User: The target is the Link domain of human brevican core protein: VVFLYREGSARYAFSFSGAQEACARIGAHIATPEQLYAAYLGGYEQCDAGWLSDQTVRYPIQTPREACYGDMDGFPGVRNYGVVDPDDLYDVYCYA

The starting antibody Fv, numbered sequentially along each chain, is: VH: EVTLKESGPALVKPTQTLTLTCTFSGFSLDTPGVQVGWIRQPPGKALEWLANIWWSKNKDYNPSLKNRLTISKDTSKNQVVLTMTNMDPVDTATYYCARNAYLLFDVWGQGTMVTVSS VL: DIQMTQSPSSLSASVGDRVTITCLASEDIFLELAWYQQKPGKAPKLLIYAAKYLMSGVPSRFSGSGSGTDYTLTISSLQPEDFATYYCQQTFEIPLTFGGGTKVEIK

The predicted pose of the binder on its target:
């Protein structure tokens, strides 16, 4: 099961290494892109940018909307920020 | 209306450095999720991705060329610049810049032909 | 790195024909596939993204399908303006990779 993870109320609080450690603290692993996309194809929706195991930041959108970096011309999909500086701060997707 | 236009030399000698400028309008490279990328196409051959630069400071390079490529941006001028070192006749191609949204190239420039010969 | 293999490399067809172009990825790309059309002397034009969604203004005779590693572009009734070269591109991971292209020619 893939899920977005935060600690406390803080949004976008993890560096890449911090994200890996955060998933491990709860007995999970940082999710792979394959795991996130499988969840997306099964209907998973989360308007929140999060680290994946390949040091990319992505998030799955089923219902395009302005609050989630616009609507991408009205098209659903996984938004992909590419490989991101490991010191930048985001949430994390974990897998259990 | 979104437009992009490539500019730079039409002829480059072997070993020289190519500098190409992409000037765009109708969008901002400061908008999250937006990128500009470079793609080339040798005459009669397939498309080859070269590099992307993101709204953030992130940059991606084709690993087969990454020691030869540098991409940068000047958002105040709506420009993206690609440099490619140590040019060789096999690098003769049409060079395109294109807007990218989440790895999709949705709007392309017209392309600029670069010939590498002595 | 994900290799994209496109077939056929060229084909000849008549106006009104049904045309099918295949794109094979070296690993699962989870529908992260785009199709582009390129006419001689012109830049490529995005036709389809996410394997099946038509861009605005693209005629309904174009369709995309597939899953896993196997993807197909279909033109249900070829028109004179459809004679072009078609490229697939995976959008799943960097480096971005294109297929080798399929040239559709008049018979």
């Amino acid at each position: 099961v893939v899920f977005l993870y935060r600690e406390g109320s803080a949004r976008y609080a993890f560096s890449f290494s911090g994200a890996q450690e955060a998933c491990a603290r709860i007995g999970a692993h940082i999710a792979t892109p394959e795991q996130l996309y499988a969840a997306y194809l099964g209907g998973y929706e989360q308007c929140d940018a999060g680290w994946l195991s390949d040091q990319t930041v992505r998030y799955p959108i089923q219902t395009p909307r302005e609050a989630c970096y616009g609507d991408m011309d009205g098209f659903p999909g996984v938004r992909n920020y590419g490989v991101v500086d490991p010191d930048d701060l985001y949430d994390v997707y974990c897998y259990a | 209306e979104v437009t992009l236009k490539e500019s730079g030399p039409a002829l480059v000698k072997p070993t020289q450095t190519l500098t190409l400028t992409c000037t765009f309008s109708g969008f901002s490279l400061d908008t999250p999720g937006v990128q500009v990328g470079w793609i080339r196409q040798p005459p009669g051959k397939a498309l080859e991705w070269l590099a992307n630069i993101w709204w953030s400071k992130n940059k991606d390079y084709n690993p087969s060329l990454k020691n030869r490529l540098t991409i940068s941006k000047d958002t105040s001028k709506n420009q993206v610049v690609l440099t490619m070192t140590n040019m060789d006749p096999v690098d003769t191609a049409t060079y395109y810049c294109a807007r990218n949204a989440y790895l999709l190239f949705d709007v392309w420039g017209q392309g600029t032909m670069v010939t590498v010969s002595s | 790195d994900i290799q994209m293999t496109q077939s056929p490399s060229s084909l000849s067809a008549s106006v009104g024909d049904r045309v099918t172009i295949t794109c094979l990825a070296s690993e699962d790309i989870f529908l992260e596939l785009a199709w582009y059309q390129q006419k001689p002397g012109k830049a490529p034009k995005l036709l389809i993204y996410a394997a099946k969604y038509l861009m605005s203004g693209v005629p309904s005779r174009f369709s995309g399908s597939g899953s896993g590693t196997d993807y197909t572009l279909t033109i249900s009734s070829l028109q004179p303006e459809d004679f072009a070269t078609y490229y697939c591109q995976q959008t799943f991971e960097i480096p971005l990779t294109f297929g080798g292209g399929t040239k559709v020619e008049i018979k």

Expert: All structures and binding changes here are computed predictions, unconfirmed by measurement.

User: The first variant is VH Q35K/VL E93L, where neither original residue steadily contacts the target. What is the net effect on binding?

Expert: A predicted net gain, making this the reference. VH K35 hydrogen-bonds to the backbone of target Y81, and VL L93 grazes target D54 and R58. Either the new bond or the removal of a negative charge near target D54 could help.

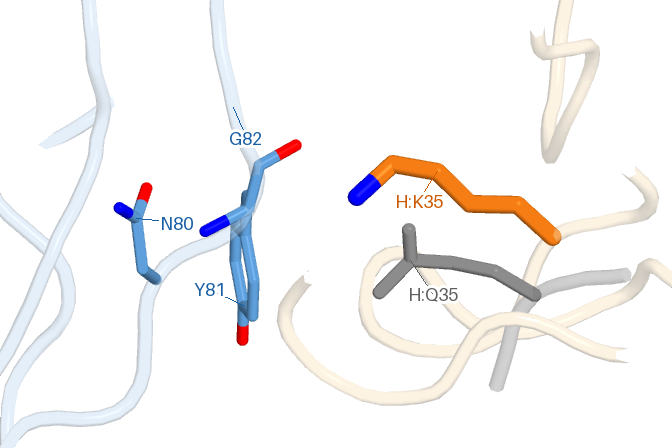
VH Q35K, with the old side chain gray, the new one orange, and target N80, Y81 and G82 blue. In every panel, a dashed line is a polar contact in that particular model; a bond that most other predictions lack is treated as absent in the text.

User: In VH K57H/Y102S, the lysine being replaced forms a salt bridge with target D85, and the tyrosine lies against target G70, M72 and R79 to Y81. Beneficial, detrimental or neutral?

Expert: Neutral in the prediction, so the reference stays. VH H57 loses the bridge, while VH S102 hydrogen-bonds to target D71 and the N80 backbone, possibly offsetting the lost contacts.

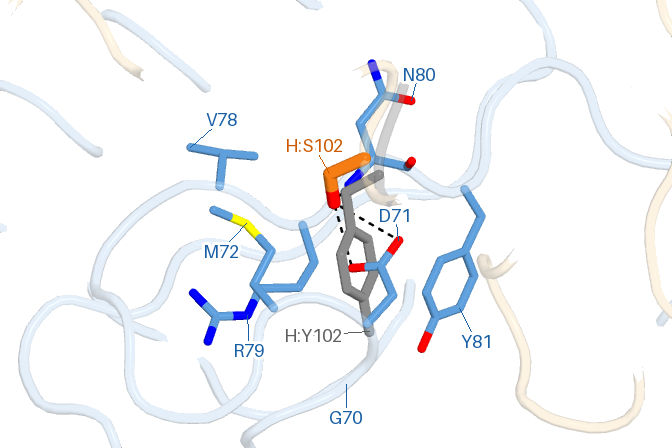
VH Y102S beside target G70 to M72 and V78 to Y81.

User: How would VH D60E/VL I94L change the interaction? The aspartate only brushes target V83, and the isoleucine rests against it.

Expert: It is expected to strengthen it slightly, and both substitutions are kept. VH E60 hydrogen-bonds to the target V83 backbone, plausibly thanks to its extra methylene, while VL L94 preserves the packing. Their contributions cannot be separated.

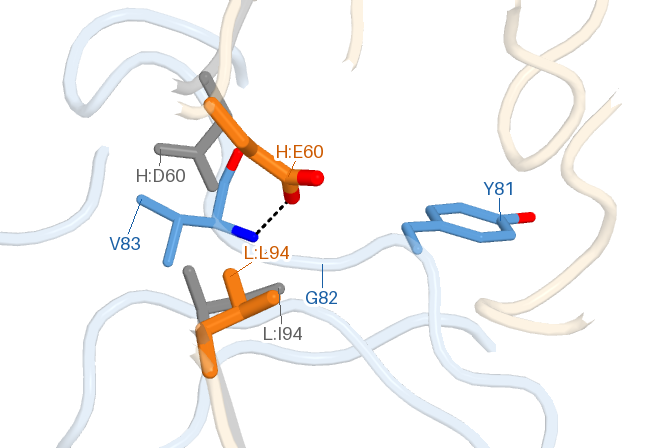
VL I94L and VH D60E near target Y81, G82 and V83.

User: VH W54L/VL F30V replaces a tryptophan touching target V83 and a phenylalanine touching target E34 and Y37. How does it look for binding?

Expert: Poor; predicted binding deteriorates sharply, and the reference stands. VH L54 contacts target V84 instead, and VL V30 retains only target Y37. Smaller side chains probably cover these surfaces less well, though either substitution could dominate.

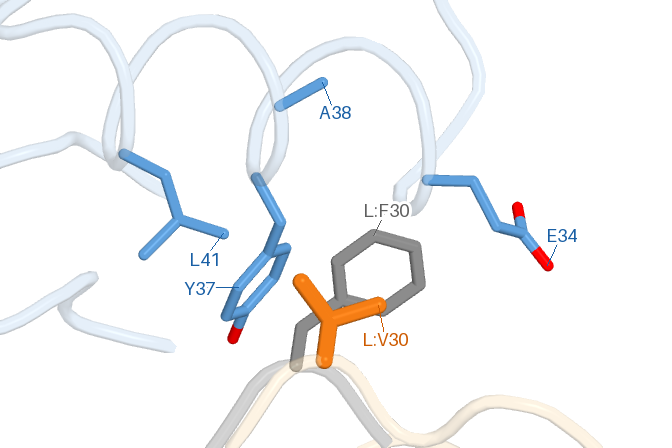
VL F30V facing target E34, Y37, A38 and L41.

User: VH S56K alters a serine with no stable target contact. Is this variant expected to bind less well than the reference?

Expert: No, comparable binding is expected, and the serine stays. The lysine only skims target D88, apparently too loosely for the opposite charges to matter.

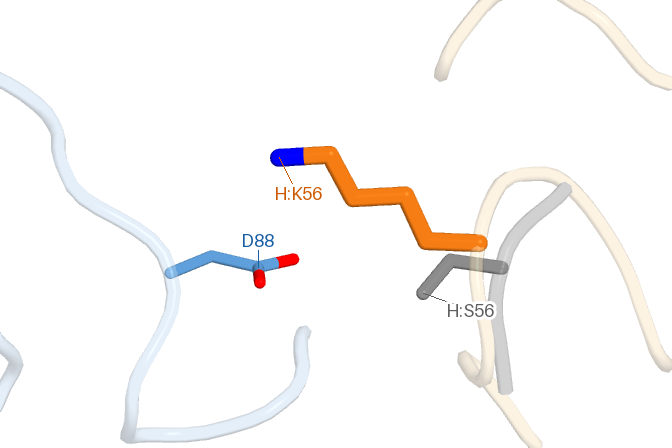
VH S56K near target D88.

User: Does VL Y49M/Y53V leave binding intact? Framework residue VL Y49 touches target M72 and F75 and hydrogen-bonds to the M72 backbone; VL Y53 touches target F75 and P76.

Expert: Yes, modelled binding is essentially untouched, and the reference is unchanged. The hydrogen bond and target P76 contact disappear, but both replacements still meet target F75, which may be enough.

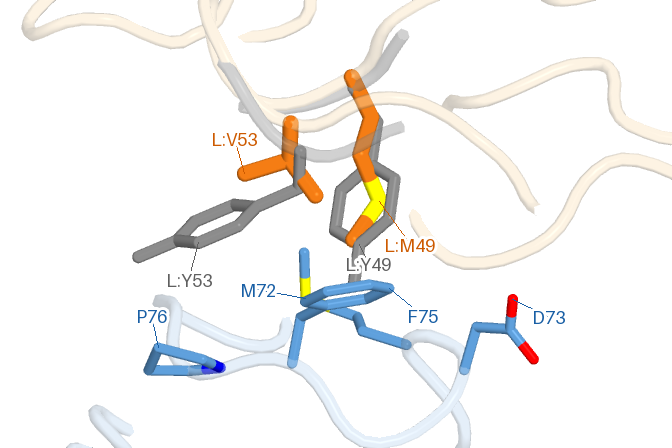
VL Y49M/Y53V with target M72, D73, F75 and P76.

User: What is the net effect of VL M55T, at a CDR-L2 position without a steady target contact?

Expert: A slight predicted gain, which is carried forward. The threonine makes no steady contact either. VH W54 picks up target Y81 elsewhere, but the contacts offer no direct explanation.

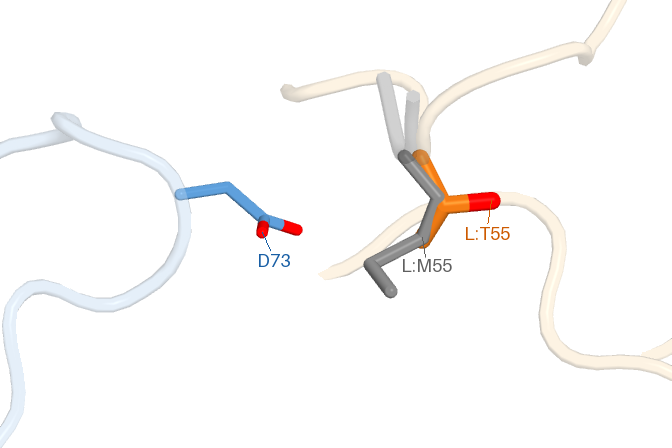
VL M55T with target D73.

User: VH Y102K/L103W changes CDR-H3, where the tyrosine covers target G70, M72 and R79 to Y81, and the leucine meets only target N80. Beneficial, detrimental or neutral?

Expert: Beneficial by prediction, and this becomes the reference. VH K102 forms a salt bridge with target D73, although it sits near the positive target R79. VH W103 spans target T56, R58, N80 and G82. The bridge, the indole's wider coverage of these strands, or both may be responsible.

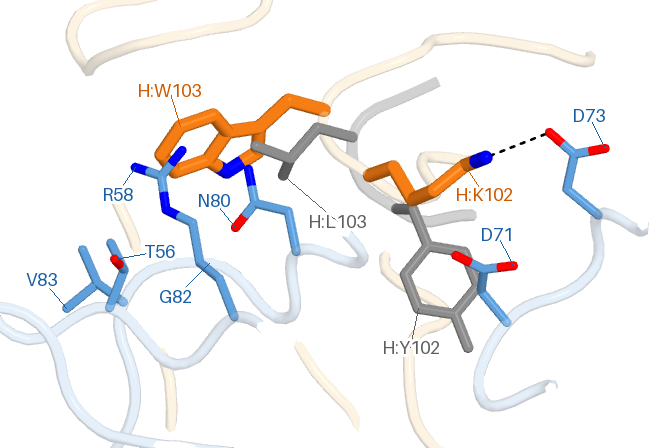
VH Y102K/L103W among target T56, R58, D73, N80 and G82.

User: How would VH W103Q, replacing that tryptophan on the target's strands, change the interaction?

Expert: It is predicted to weaken it, so the tryptophan stays. Glutamine holds on to target N80 alone, suggesting that this patch prefers a more hydrophobic side chain with broader coverage.

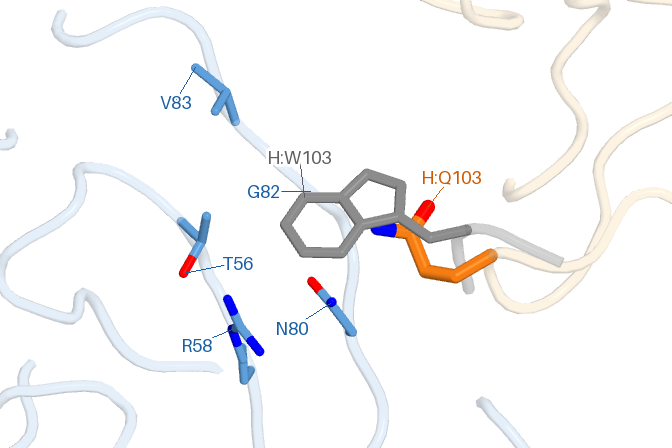
VH W103Q against target T56, R58, N80 and G82.

User: How does VL F30Y/L93Y look? The phenylalanine now lies along target E34, Y37, A38 and L41, and the leucine touches target P33.

Expert: Poor; computed binding deteriorates greatly, and neither is kept. VL Y30 loses target L41, while VL Y93 contacts target P33, E34 and D54 and hydrogen-bonds to E34. The VH K102 salt bridge also disappears. Extra bulk beside the helix might shift the fit, but the contacts do not clearly explain so large a loss.

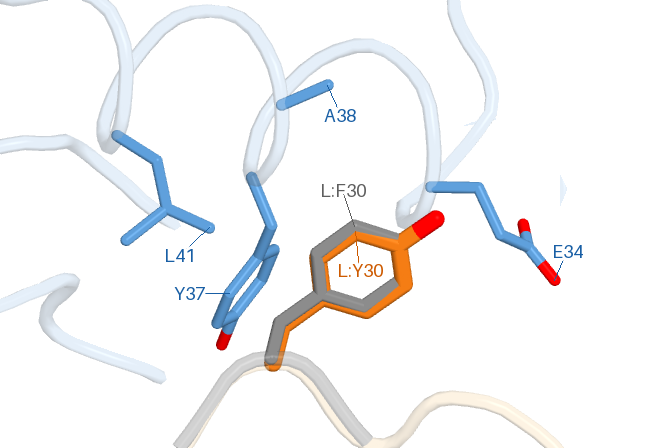
VL F30Y alongside target E34, Y37, A38 and L41.

User: In VH N58Q/VL Y53L, the original asparagine touches target V84 and D85 and hydrogen-bonds to the D85 backbone; the tyrosine meets target F75. Is the variant predicted to bind less well than the reference?

Expert: Yes, predicted binding is weaker, so the reference holds. Both replacements keep their packing partners, but VH Q58 lacks the backbone bond, and VH K35 and VH K102 lose their hydrogen bond and salt bridge. The longer amide may fit less well, though VL Y53L could contribute.

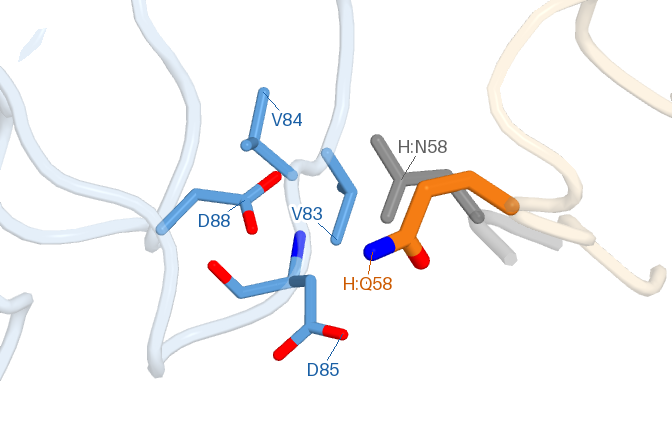
VH N58Q near target V83, V84, D85 and D88.

User: Does VH K102Y/W103M leave binding intact? It replaces the lysine paired with target D73 and the tryptophan over target T56, R58, N80 and G82.

Expert: Yes, predicted binding is about the same, and the reference remains. VH M103 retains target N80 and G82. VH Y102 contacts target Y69, G70, M72, R79 and Y81 and hydrogen-bonds to the G70 backbone, perhaps compensating for what is lost.

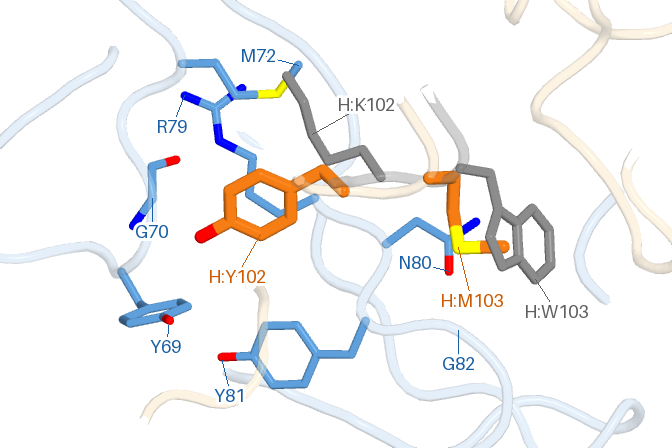
VH K102Y/W103M with target Y69, G70, M72 and R79 to G82.

User: What is the net effect of VH K102Y alone, replacing the partner of target D73?

Expert: No net effect is predicted, so the lysine stays. Tyrosine trades the salt bridge for packing against target G70 to M72, R79 and N80, plus a bond to the D71 backbone. This suggests that VH L103W drives the earlier gain, and that methionine can stand in for tryptophan beside VH Y102.

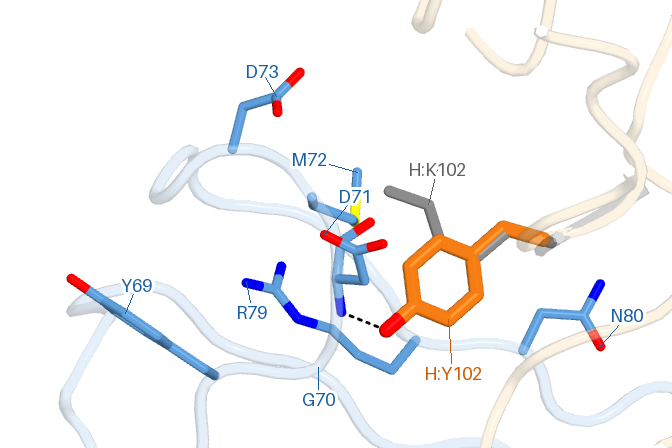
VH K102Y beside target Y69 to D73, R79 and N80.

User: VH R99Y/VL F30Y changes an arginine with no stable target contact and the phenylalanine on target E34, Y37, A38 and L41. Beneficial, detrimental or neutral?

Expert: Neutral as modelled, and neither is adopted. VH Y99 finds no steady partner, while VL Y30 keeps all but target A38. Tyrosine seems tolerable here, which points toward VL L93Y in the earlier loss without proving it.

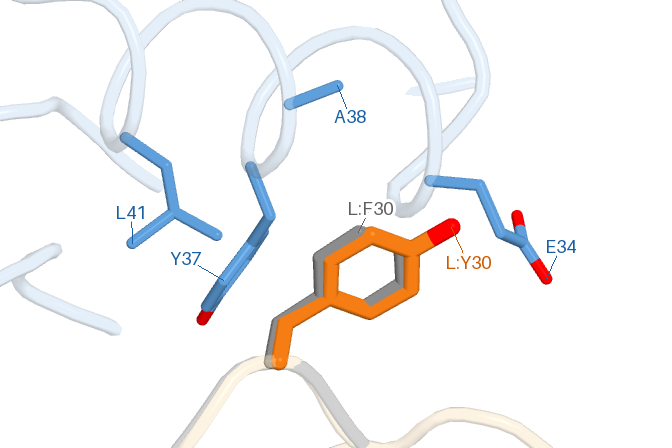
VL F30Y with target E34, Y37, A38 and L41.

User: How would VL E32Y/L94V change the interaction? The glutamate rests on target Y37, and the leucine now just grazes target V83.

Expert: It is predicted to weaken it greatly, so the reference stays. No reliable bound arrangement emerges, leaving both the new contacts and the cause uncertain.

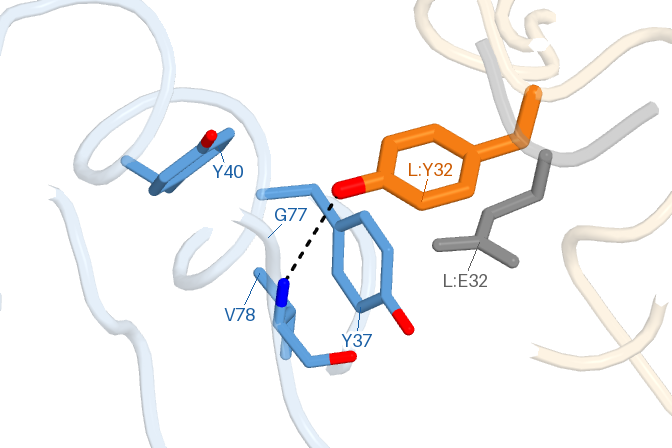
VL E32Y with target Y37, Y40, G77 and V78.

User: How does the reversion VH K35Q look, given the lysine's hydrogen bond to the target Y81 backbone?

Expert: Unremarkable, with predicted binding unchanged; the lysine is retained. Glutamine makes no lasting contact, so that bond appears dispensable. VL E93L may therefore explain the first gain, although the surrounding sequence now differs.

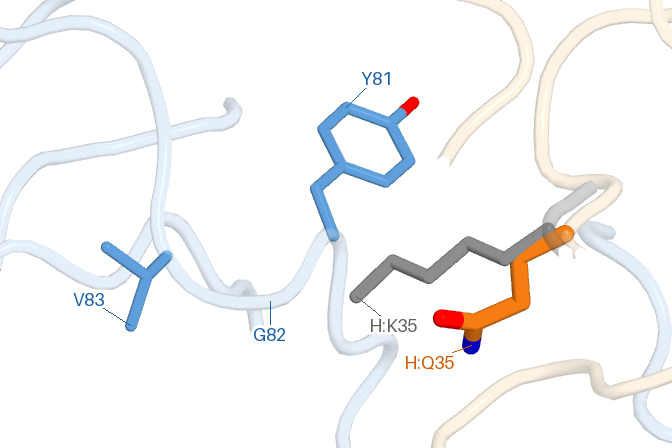
VH K35Q near target Y81, G82 and V83.

User: VL Y49H replaces a tyrosine now touching target D73 and F75. Would this variant be expected to bind less well than the reference?

Expert: No, comparable binding is predicted, and the reference stands. Histidine keeps only target F75, again suggesting that this contact does not require tyrosine.

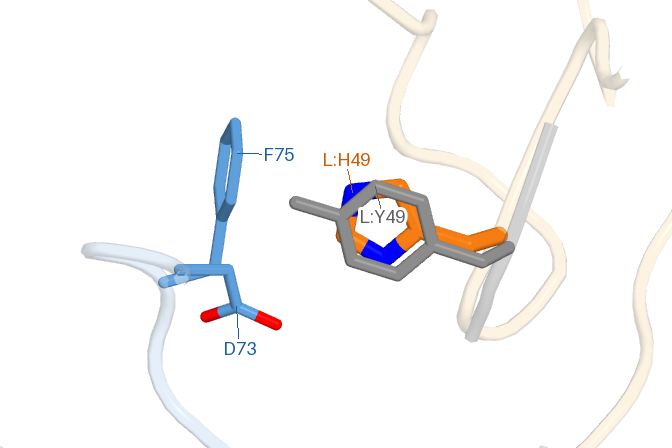
VL Y49H beside target D73 and F75.

User: Which design is best overall, and what does this target want from a binder?

Expert: The best carries VH Q35K/D60E/Y102K/L103W and VL M55T/E93L/I94L, and is predicted to bind far better than the start, with a confidently modelled interface.

Its sequence is: VH: EVTLKESGPALVKPTQTLTLTCTFSGFSLDTPGVKVGWIRQPPGKALEWLANIWWSKNKEYNPSLKNRLTISKDTSKNQVVLTMTNMDPVDTATYYCARNAKWLFDVWGQGTMVTVSS VL: DIQMTQSPSSLSASVGDRVTITCLASEDIFLELAWYQQKPGKAPKLLIYAAKYLTSGVPSRFSGSGSGTDYTLTISSLQPEDFATYYCQQTFLLPLTFGGGTKVEIK

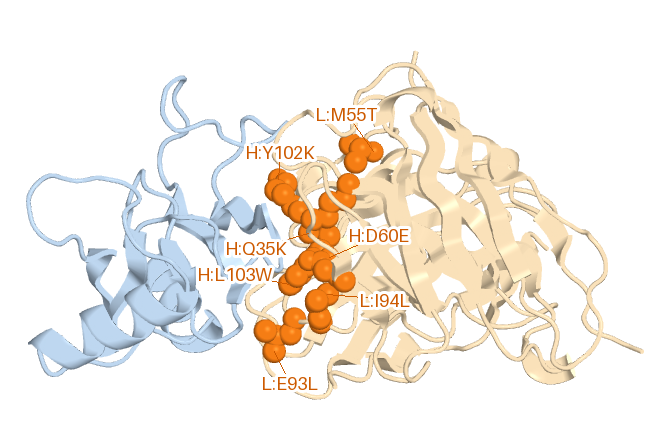
The final complex, with the target pale blue, the binder pale orange, and side chains that differ from the start as orange spheres.

The predictions favor hydrophobic coverage of two patches. On the target's strands around T56, R58, N80 and G82, they favor tryptophan at VH 103, with methionine tolerated beside VH Y102. On the target's helix from P33 to L41, they favor an aromatic ring at VL 30 and leucine at VL 93, alongside VL E32 and the untested VL F92.

Along the target's V83 to D85 loop, the favored design combines packing by VH W54, backbone hydrogen bonds from VH N58 and VH E60, and a salt bridge from VH K57. There is more freedom elsewhere: VH 102 accepts lysine or tyrosine, VH 35 lysine or glutamine, and VL 49 several side chains that reach target F75.

The predictions disfavor glutamine at VH 103. They also argue against four pairs whose members are not tested singly: the smaller side chains of VH W54L/VL F30V, the bulkier VL F30Y/L93Y, VH N58Q/VL Y53L, and VL E32Y/L94V.